Substitutions in a minibinder against 2',3'-cyclic-nucleotide 2'-phosphodiesterase

The target was 2',3'-cyclic-nucleotide 2'-phosphodiesterase from Gammaproteobacteria.

Target sequence: MTFRNAADLYLYPNTLVVVKASGKEVKEWLECSAGQFKQIDIHSNKPQSLINWDGFRTYNFDVIDGVNYQIDVSQPARYDGECQMVNPQAERIKNLTFNGKPVDPNATFLVATNNYRAYGGKFAGTGDSHIAFASPDENRAVLAAWIGAESKRAGEIHPAADNNWRLAPIHSNTDLDIRFETSPADKAAAFIKEKGQYPMNKVAADDIGFAIYQVDLSK

Starting binder sequence: DYTPVVTEDGTARVPAGYPVLIAYQVSSSPIAAEANGNPSISGEFYLDYLDEQAEEMDEDELEEVEEIIEDANTPDEAIDKAIDFLRRLKRRR

Here is the predicted structure of the unmutated complex.
Amino acid sequence: MTFRNAADLYLYPNTLVVVKASGKEVKEWLECSAGQFKQIDIHSNKPQSLINWDGFRTYNFDVIDGVNYQIDVSQPARYDGECQMVNPQAERIKNLTFNGKPVDPNATFLVATNNYRAYGGKFAGTGDSHIAFASPDENRAVLAAWIGAESKRAGEIHPAADNNWRLAPIHSNTDLDIRFETSPADKAAAFIKEKGQYPMNKVAADDIGFAIYQVDLSK
Amino acid sequence: DYTPVVTEDGTARVPAGYPVLIAYQVSSSPIAAEANGNPSISGEFYLDYLDEQAEEMDEDELEEVEEIIEDANTPDEAIDKAIDFLRRLKRRR
């Protein structure tokens, strides 16, 4: 078994669970996920790491497809890596829209996710009181059919090449040096060149061979 | 009120009238990195790297990372902890 095989299982042992979340809860869910990023100091020209490796578990970074939004990493994170609110005035999620209109905080959404997220109660909109539908673990045919049907419907809101989120532009009088780490493989470099949403250039490699890219978030 | 119904053909339905969103974890989904072109934290780009690094590990390091994989509750957790192990290994050396 390779890491790749385990990660390719979109329908692996986790079960499909749908939660009921308000528009406010969707925003707060995304605000916690935004903790994946360090705050960029717009007044520093020193190299600054974008990924909060030490403070945020990567498996807690969720994207929510079906809305559009920006993540402003110049702002402090609203939540810490355990989704505890630490900066009540902070806001990283900007321009959160559904069908081109601002998300109504009181609107109701159904959010399809997995049992770990849905029952964990860590993120806003999750926990036992939010469960709207839970597929049984042992009913793989039902689960596959439901995800297949929702993927066809969600193809209208499917994440493929639709760019539903981005890092918000950072406007600064300082030449910012924002960096992130990723795979040194040619596949990753080719993807960044072909599909990168921002100018990104490899500038270094670290001691264990991770590629270090500089990203331009000015536009 | 929510009343999901599973039909004989395996189709499940949820109450009409509410918009449906999909929340997914970037670390376990190659779609996020490929679909959006954002600075990648996707497990897809780390999987090739992790497999390559395993070839360069000594016997003790391999045993430790294999334990991480076996003890993880999800692929997402396995990827996260394997990356953290590599970063700690850098600090040791």

All structures here were computed, so read every effect on binding as a prediction rather than a measurement.

The first variant, D51E+I69L, was predicted to bind about as well as the starting design, which remained the reference (the best design so far, on which each variant was built). In the binder's second helix, Asp51 had rested against target Thr2, whereas the longer Glu reached target Arg4, forming a salt bridge and a hydrogen bond to its backbone. Leu69 lay against target Phe3 just as Ile had. Even with the new charge pair, the two substitutions brought no net gain.

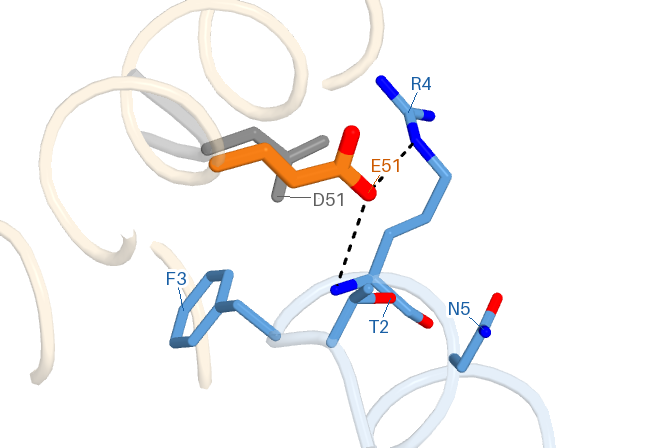
D51E beside target Thr2, Phe3, Arg4 and Asn5, with the old side chain in gray, the new one in orange and target residues in blue. Only one of the repeated predictions is pictured each time, with dashes for its possible hydrogen bonds; a bond that most other predictions lack is treated as absent in the text.

With K90R, predicted binding was comparable, and the reference stayed. Lys90, in the binder's fourth helix, had leaned on target Ile208, while Arg only grazed Asp207 and Ile208. It preserved the positive charge but formed no salt bridge with the nearby aspartate.

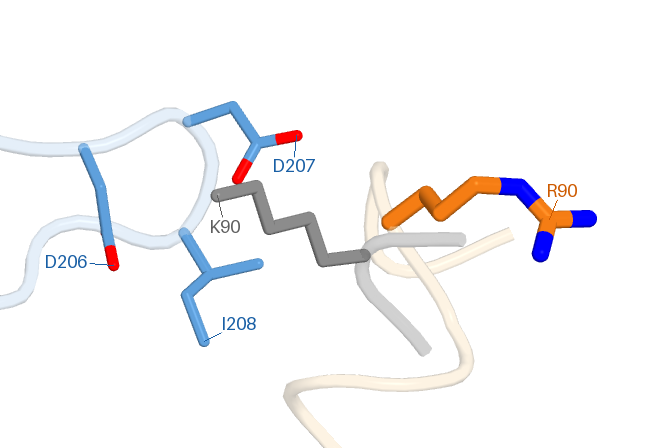
K90R with target Asp206, Asp207 and Ile208.

I22V left the binder sticking just as before in the model and was not kept. Both residues, in the binder's third strand, made a backbone-to-backbone hydrogen bond with target Asp65. Ile and Val are both beta-branched and suit a strand, so this pairing probably had no need of the extra carbon.

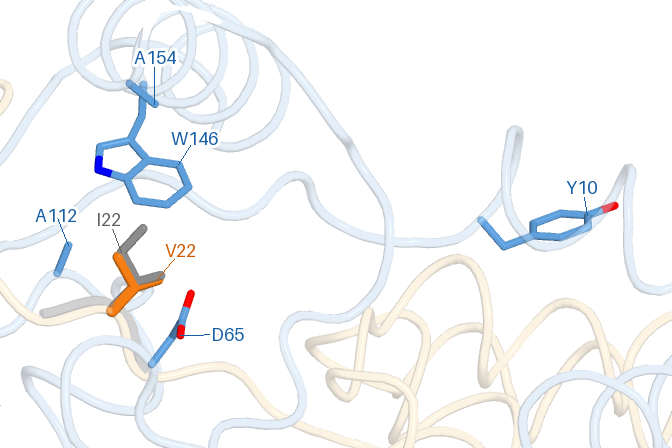
I22V with target Tyr10, Asp65, Ala112, Trp146 and Ala154.

The T74W variant was predicted to bind worse and was dropped. Thr74, in the loop before the binder's fourth helix, had sat against target Tyr116. With Trp, the binder could not be placed reliably on the target, so there were no new contacts to interpret. The indole may have been too bulky for the space.

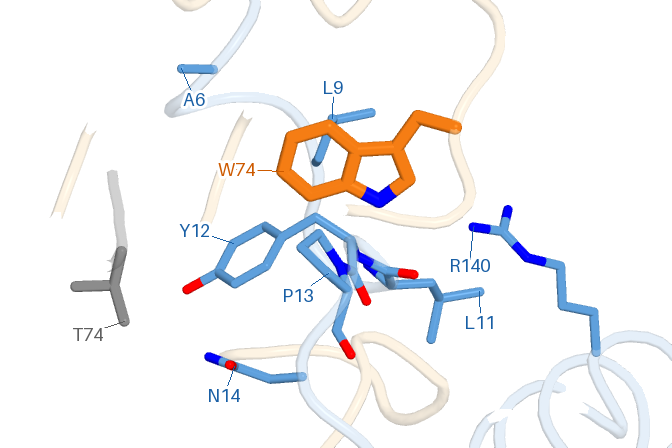
T74W, with the variant laid onto the earlier design's pose, near target Leu11, Tyr12, Pro13, Asn14 and Arg140.

With D9Y, predicted binding was better, and this variant became the reference. Asp9, in a binder loop, had only brushed target Ala145. Tyr settled against target Leu16, Thr113 and Asn114, and its backbone paired with that of Leu16. Binder Pro4 and Val6 also gained backbone hydrogen bonds to target Ile157. The broad, uncharged ring probably anchored the loop on a surface that a short carboxylate could not cover.

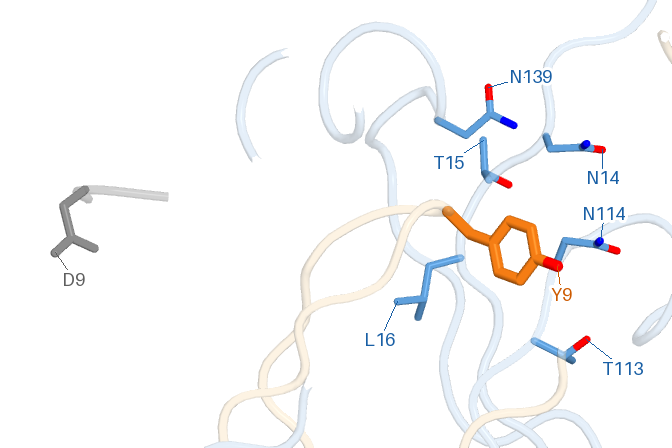
D9Y, with the old binder laid onto the new pose, near target Thr15, Leu16, Thr113 and Asn114.

Y9N made the modelled binder stick less tightly, so Tyr9 stayed. Asn held no stable contact with the target, losing Leu16, Thr113 and Asn114, and the neighboring backbone bonds to target Ile157 disappeared too. Since Asn is roughly an uncharged Asp, this suggested that the benefit of Tyr came from its side chain and went beyond removing a charge.

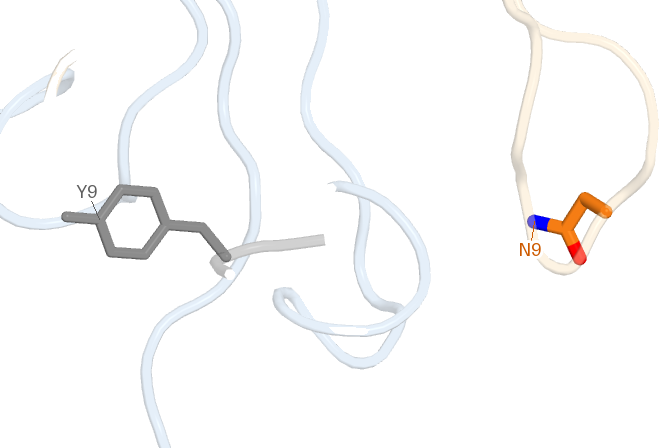
Y9N, with the old binder laid onto the new pose and no target residue near enough to be drawn.

Carrying A35W, the binder was expected to bind about equally well, and the reference did not change. Ala35, in the binder's first helix, had touched target Phe191 and hydrogen-bonded through its backbone to target Gln197. Trp retained only the Phe191 contact, so the much larger side chain found no additional partner.

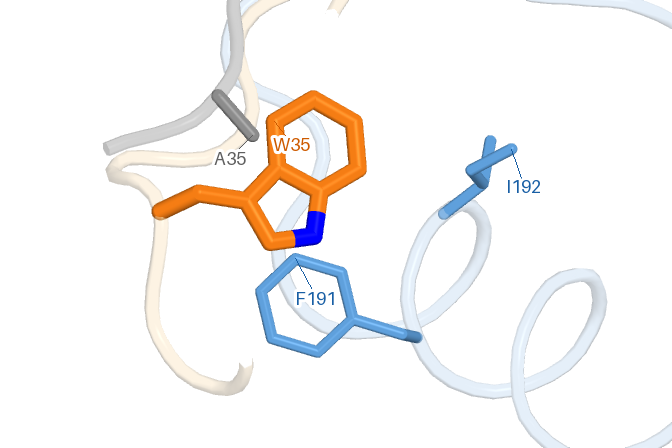
A35W, with the old binder laid onto the new pose, beside target Phe191 and Ile192.

For A23V+S28G, computed binding was better, and both substitutions joined Tyr9 in the reference. In the binder's third strand, Val23 preserved alanine's contact with target Trp29 and its backbone bond to Ala112, while also reaching target Asp62, Ile64 and Thr113. In the following loop, Ser28 had skimmed target Trp53 and Thr58, whereas Gly made a backbone hydrogen bond to Thr58. Binder Ser29 also picked up target Trp53 and the backbone of Glu181. Val may have filled spare room, or Gly may have let the loop settle, but neither was tested alone.

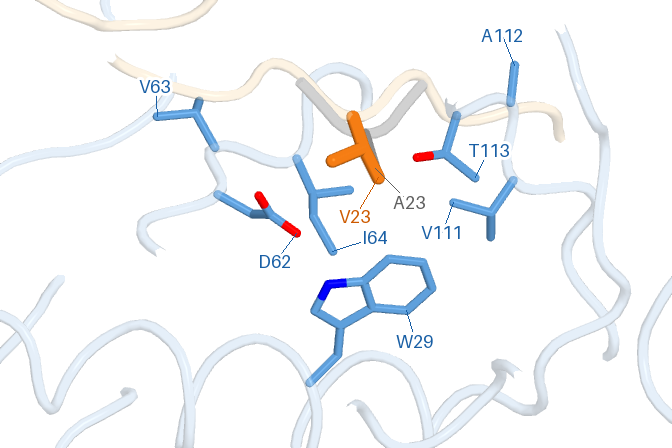
A23V among target Trp29, Asp62, Ile64, Ala112 and Thr113.

V5I+P30I left the predicted grip on the target much as before, and neither was carried forward. Binder position 5 made only glancing contact with either side chain. Pro30, in the binder's first helix, had nestled among target Gln36, Phe37, Ile51 and Phe61, while Ile merely brushed Thr182. The contacts did not explain why losing that packing cost so little.

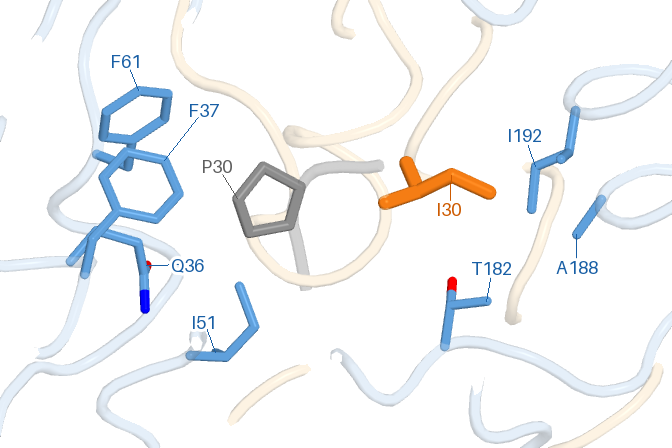
P30I with target Gln36, Phe37, Ile51, Phe61 and Thr182.

The L86V variant was predicted to bind about as well as the reference and was set aside. Leu86, in the binder's fourth helix, had reached target Ile208, and the shorter Val had no lasting target contact. That hydrophobic contact apparently contributed little.

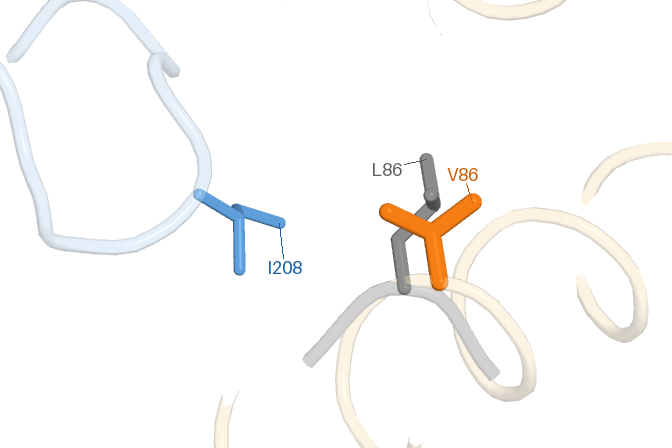
L86V beside target Ile208.

With V26A, expected binding was comparable, so the reference kept Val26. At this binder loop position, both residues lay against target Phe61 and hydrogen-bonded to it backbone to backbone. A methyl group seemed to be enough as long as the main chain stayed paired.

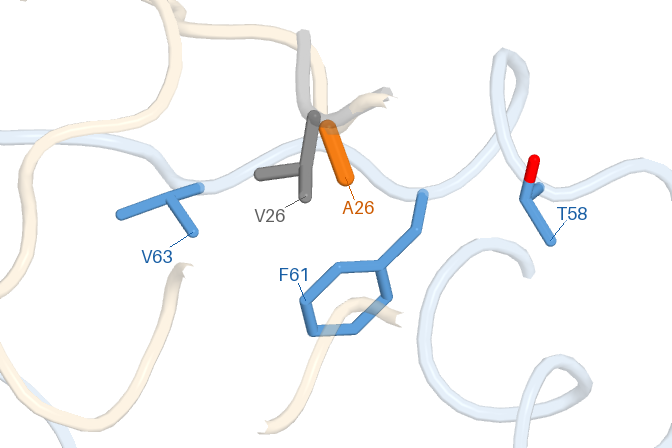
V26A with target Thr58, Phe61 and Val63.

Y24F+D51P was predicted to make the binder stick far less tightly and was discarded. In the reference, binder Tyr24 paired with the backbone of target Val63 and rested on Asp65. Binder Asp51 touched target Thr2 and Phe3 and hydrogen-bonded to the backbone of Phe3 and Arg4. The variant gave no trustworthy bound arrangement. Proline was the likelier culprit, since it tends to disrupt a helix and cannot replace the carboxylate's hydrogen bonds, but a cost from losing the Tyr hydroxyl could not be excluded.

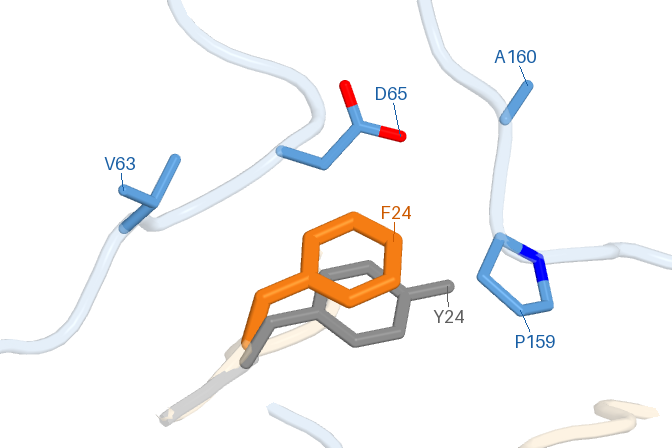
Y24F with target Val63, Asp65, Pro159 and Ala160.

With D76A, the binder was predicted to bind better, and this became the new reference. Both Asp and Ala, early in the binder's fourth helix, sat against target Tyr59. Elsewhere, binder Glu34 gained contact with target Trp165, while binder Gly28 lost its bond to target Thr58 and binder Asn36 let go of target Asn163. These shifts offered no clear explanation. Possibly Ala avoided the cost of partly burying an unpaired charge against the ring, and it also favors a helix.

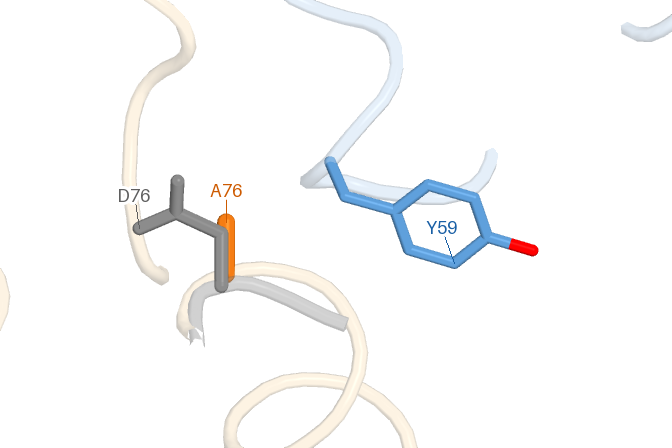
D76A beside target Tyr59.

For N36A, modelled binding was poorer, and Asn36 was retained. Both residues, at the end of the binder's first helix, touched target Phe191, so the local contacts did not account for the drop. Farther away, binder Ile83 lost target Trp53 and binder Lys90 lost target Asp207, although other contacts appeared. Asn may have helped shape the turn out of the helix.

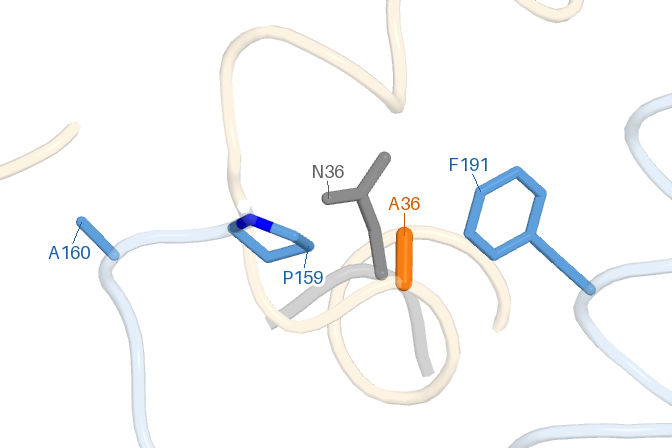
N36A with target Pro159, Ala160 and Phe191.

E34I made the binder stick less tightly in the prediction and was not adopted. Glu34, in the binder's first helix, had lain against target Trp165, Gln197 and Tyr198, hydrogen-bonding to Gln197 and Tyr198. Ile still touched Tyr198 and reached target Phe37 and Leu167, but its side chain could not form those bonds. The new hydrophobic packing apparently did not make up for them.

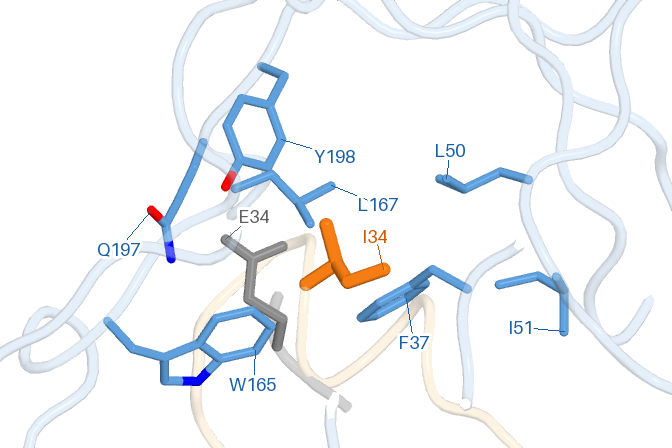
E34I among target Phe37, Trp165, Leu167, Gln197 and Tyr198.

The best design overall carried D9Y+A23V+S28G+D76A. It was predicted to bind far better than the start, and its interface was modelled with confidence.

Final binder sequence: DYTPVVTEYGTARVPAGYPVLIVYQVSGSPIAAEANGNPSISGEFYLDYLDEQAEEMDEDELEEVEEIIEDANTPAEAIDKAIDFLRRLKRRR

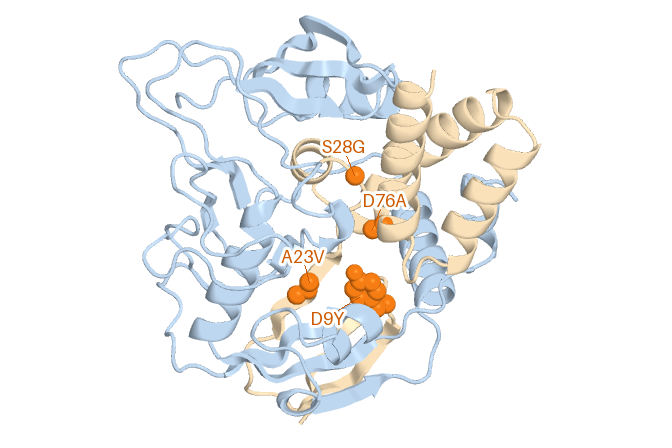
The whole final complex, with the target in pale blue, the binder in pale orange and the side chains that differ from the start as orange spheres.

Much of the modelled interface came from the binder's third strand and its flanking loops, which paired with the backbone of target Phe61, Val63, Asp65, Leu110 and Ala112 and set binder Leu21 in a hydrophobic pocket. The helices surrounded target Phe3 with nonpolar side chains and placed binder Phe45, Tyr46 and Tyr49 against target Phe191 or Phe210. Binder Glu44, Asp48 and Asp80 supplied salt bridges to target Arg4, Lys187 or Arg57. Those named binder side chains were never varied, so their importance was inferred from the structure alone.

Among the binder positions tested, the predictions favored an aromatic Tyr at 9 against target Leu16, Thr113 and Asn114, Val at 23 together with Gly at 28, and a small, neutral Ala at 76 against target Tyr59. They also favored keeping a hydrogen-bonding Glu at 34 and Asn at 36. They were largely indifferent to the substitutions tried at 5, 22, 26, 30, 35, 69, 86 and 90. They argued against short polar residues at 9, Ile at 34, Ala at 36, a bulky Trp at 74 and, most strongly, Phe at 24 combined with Pro at 51.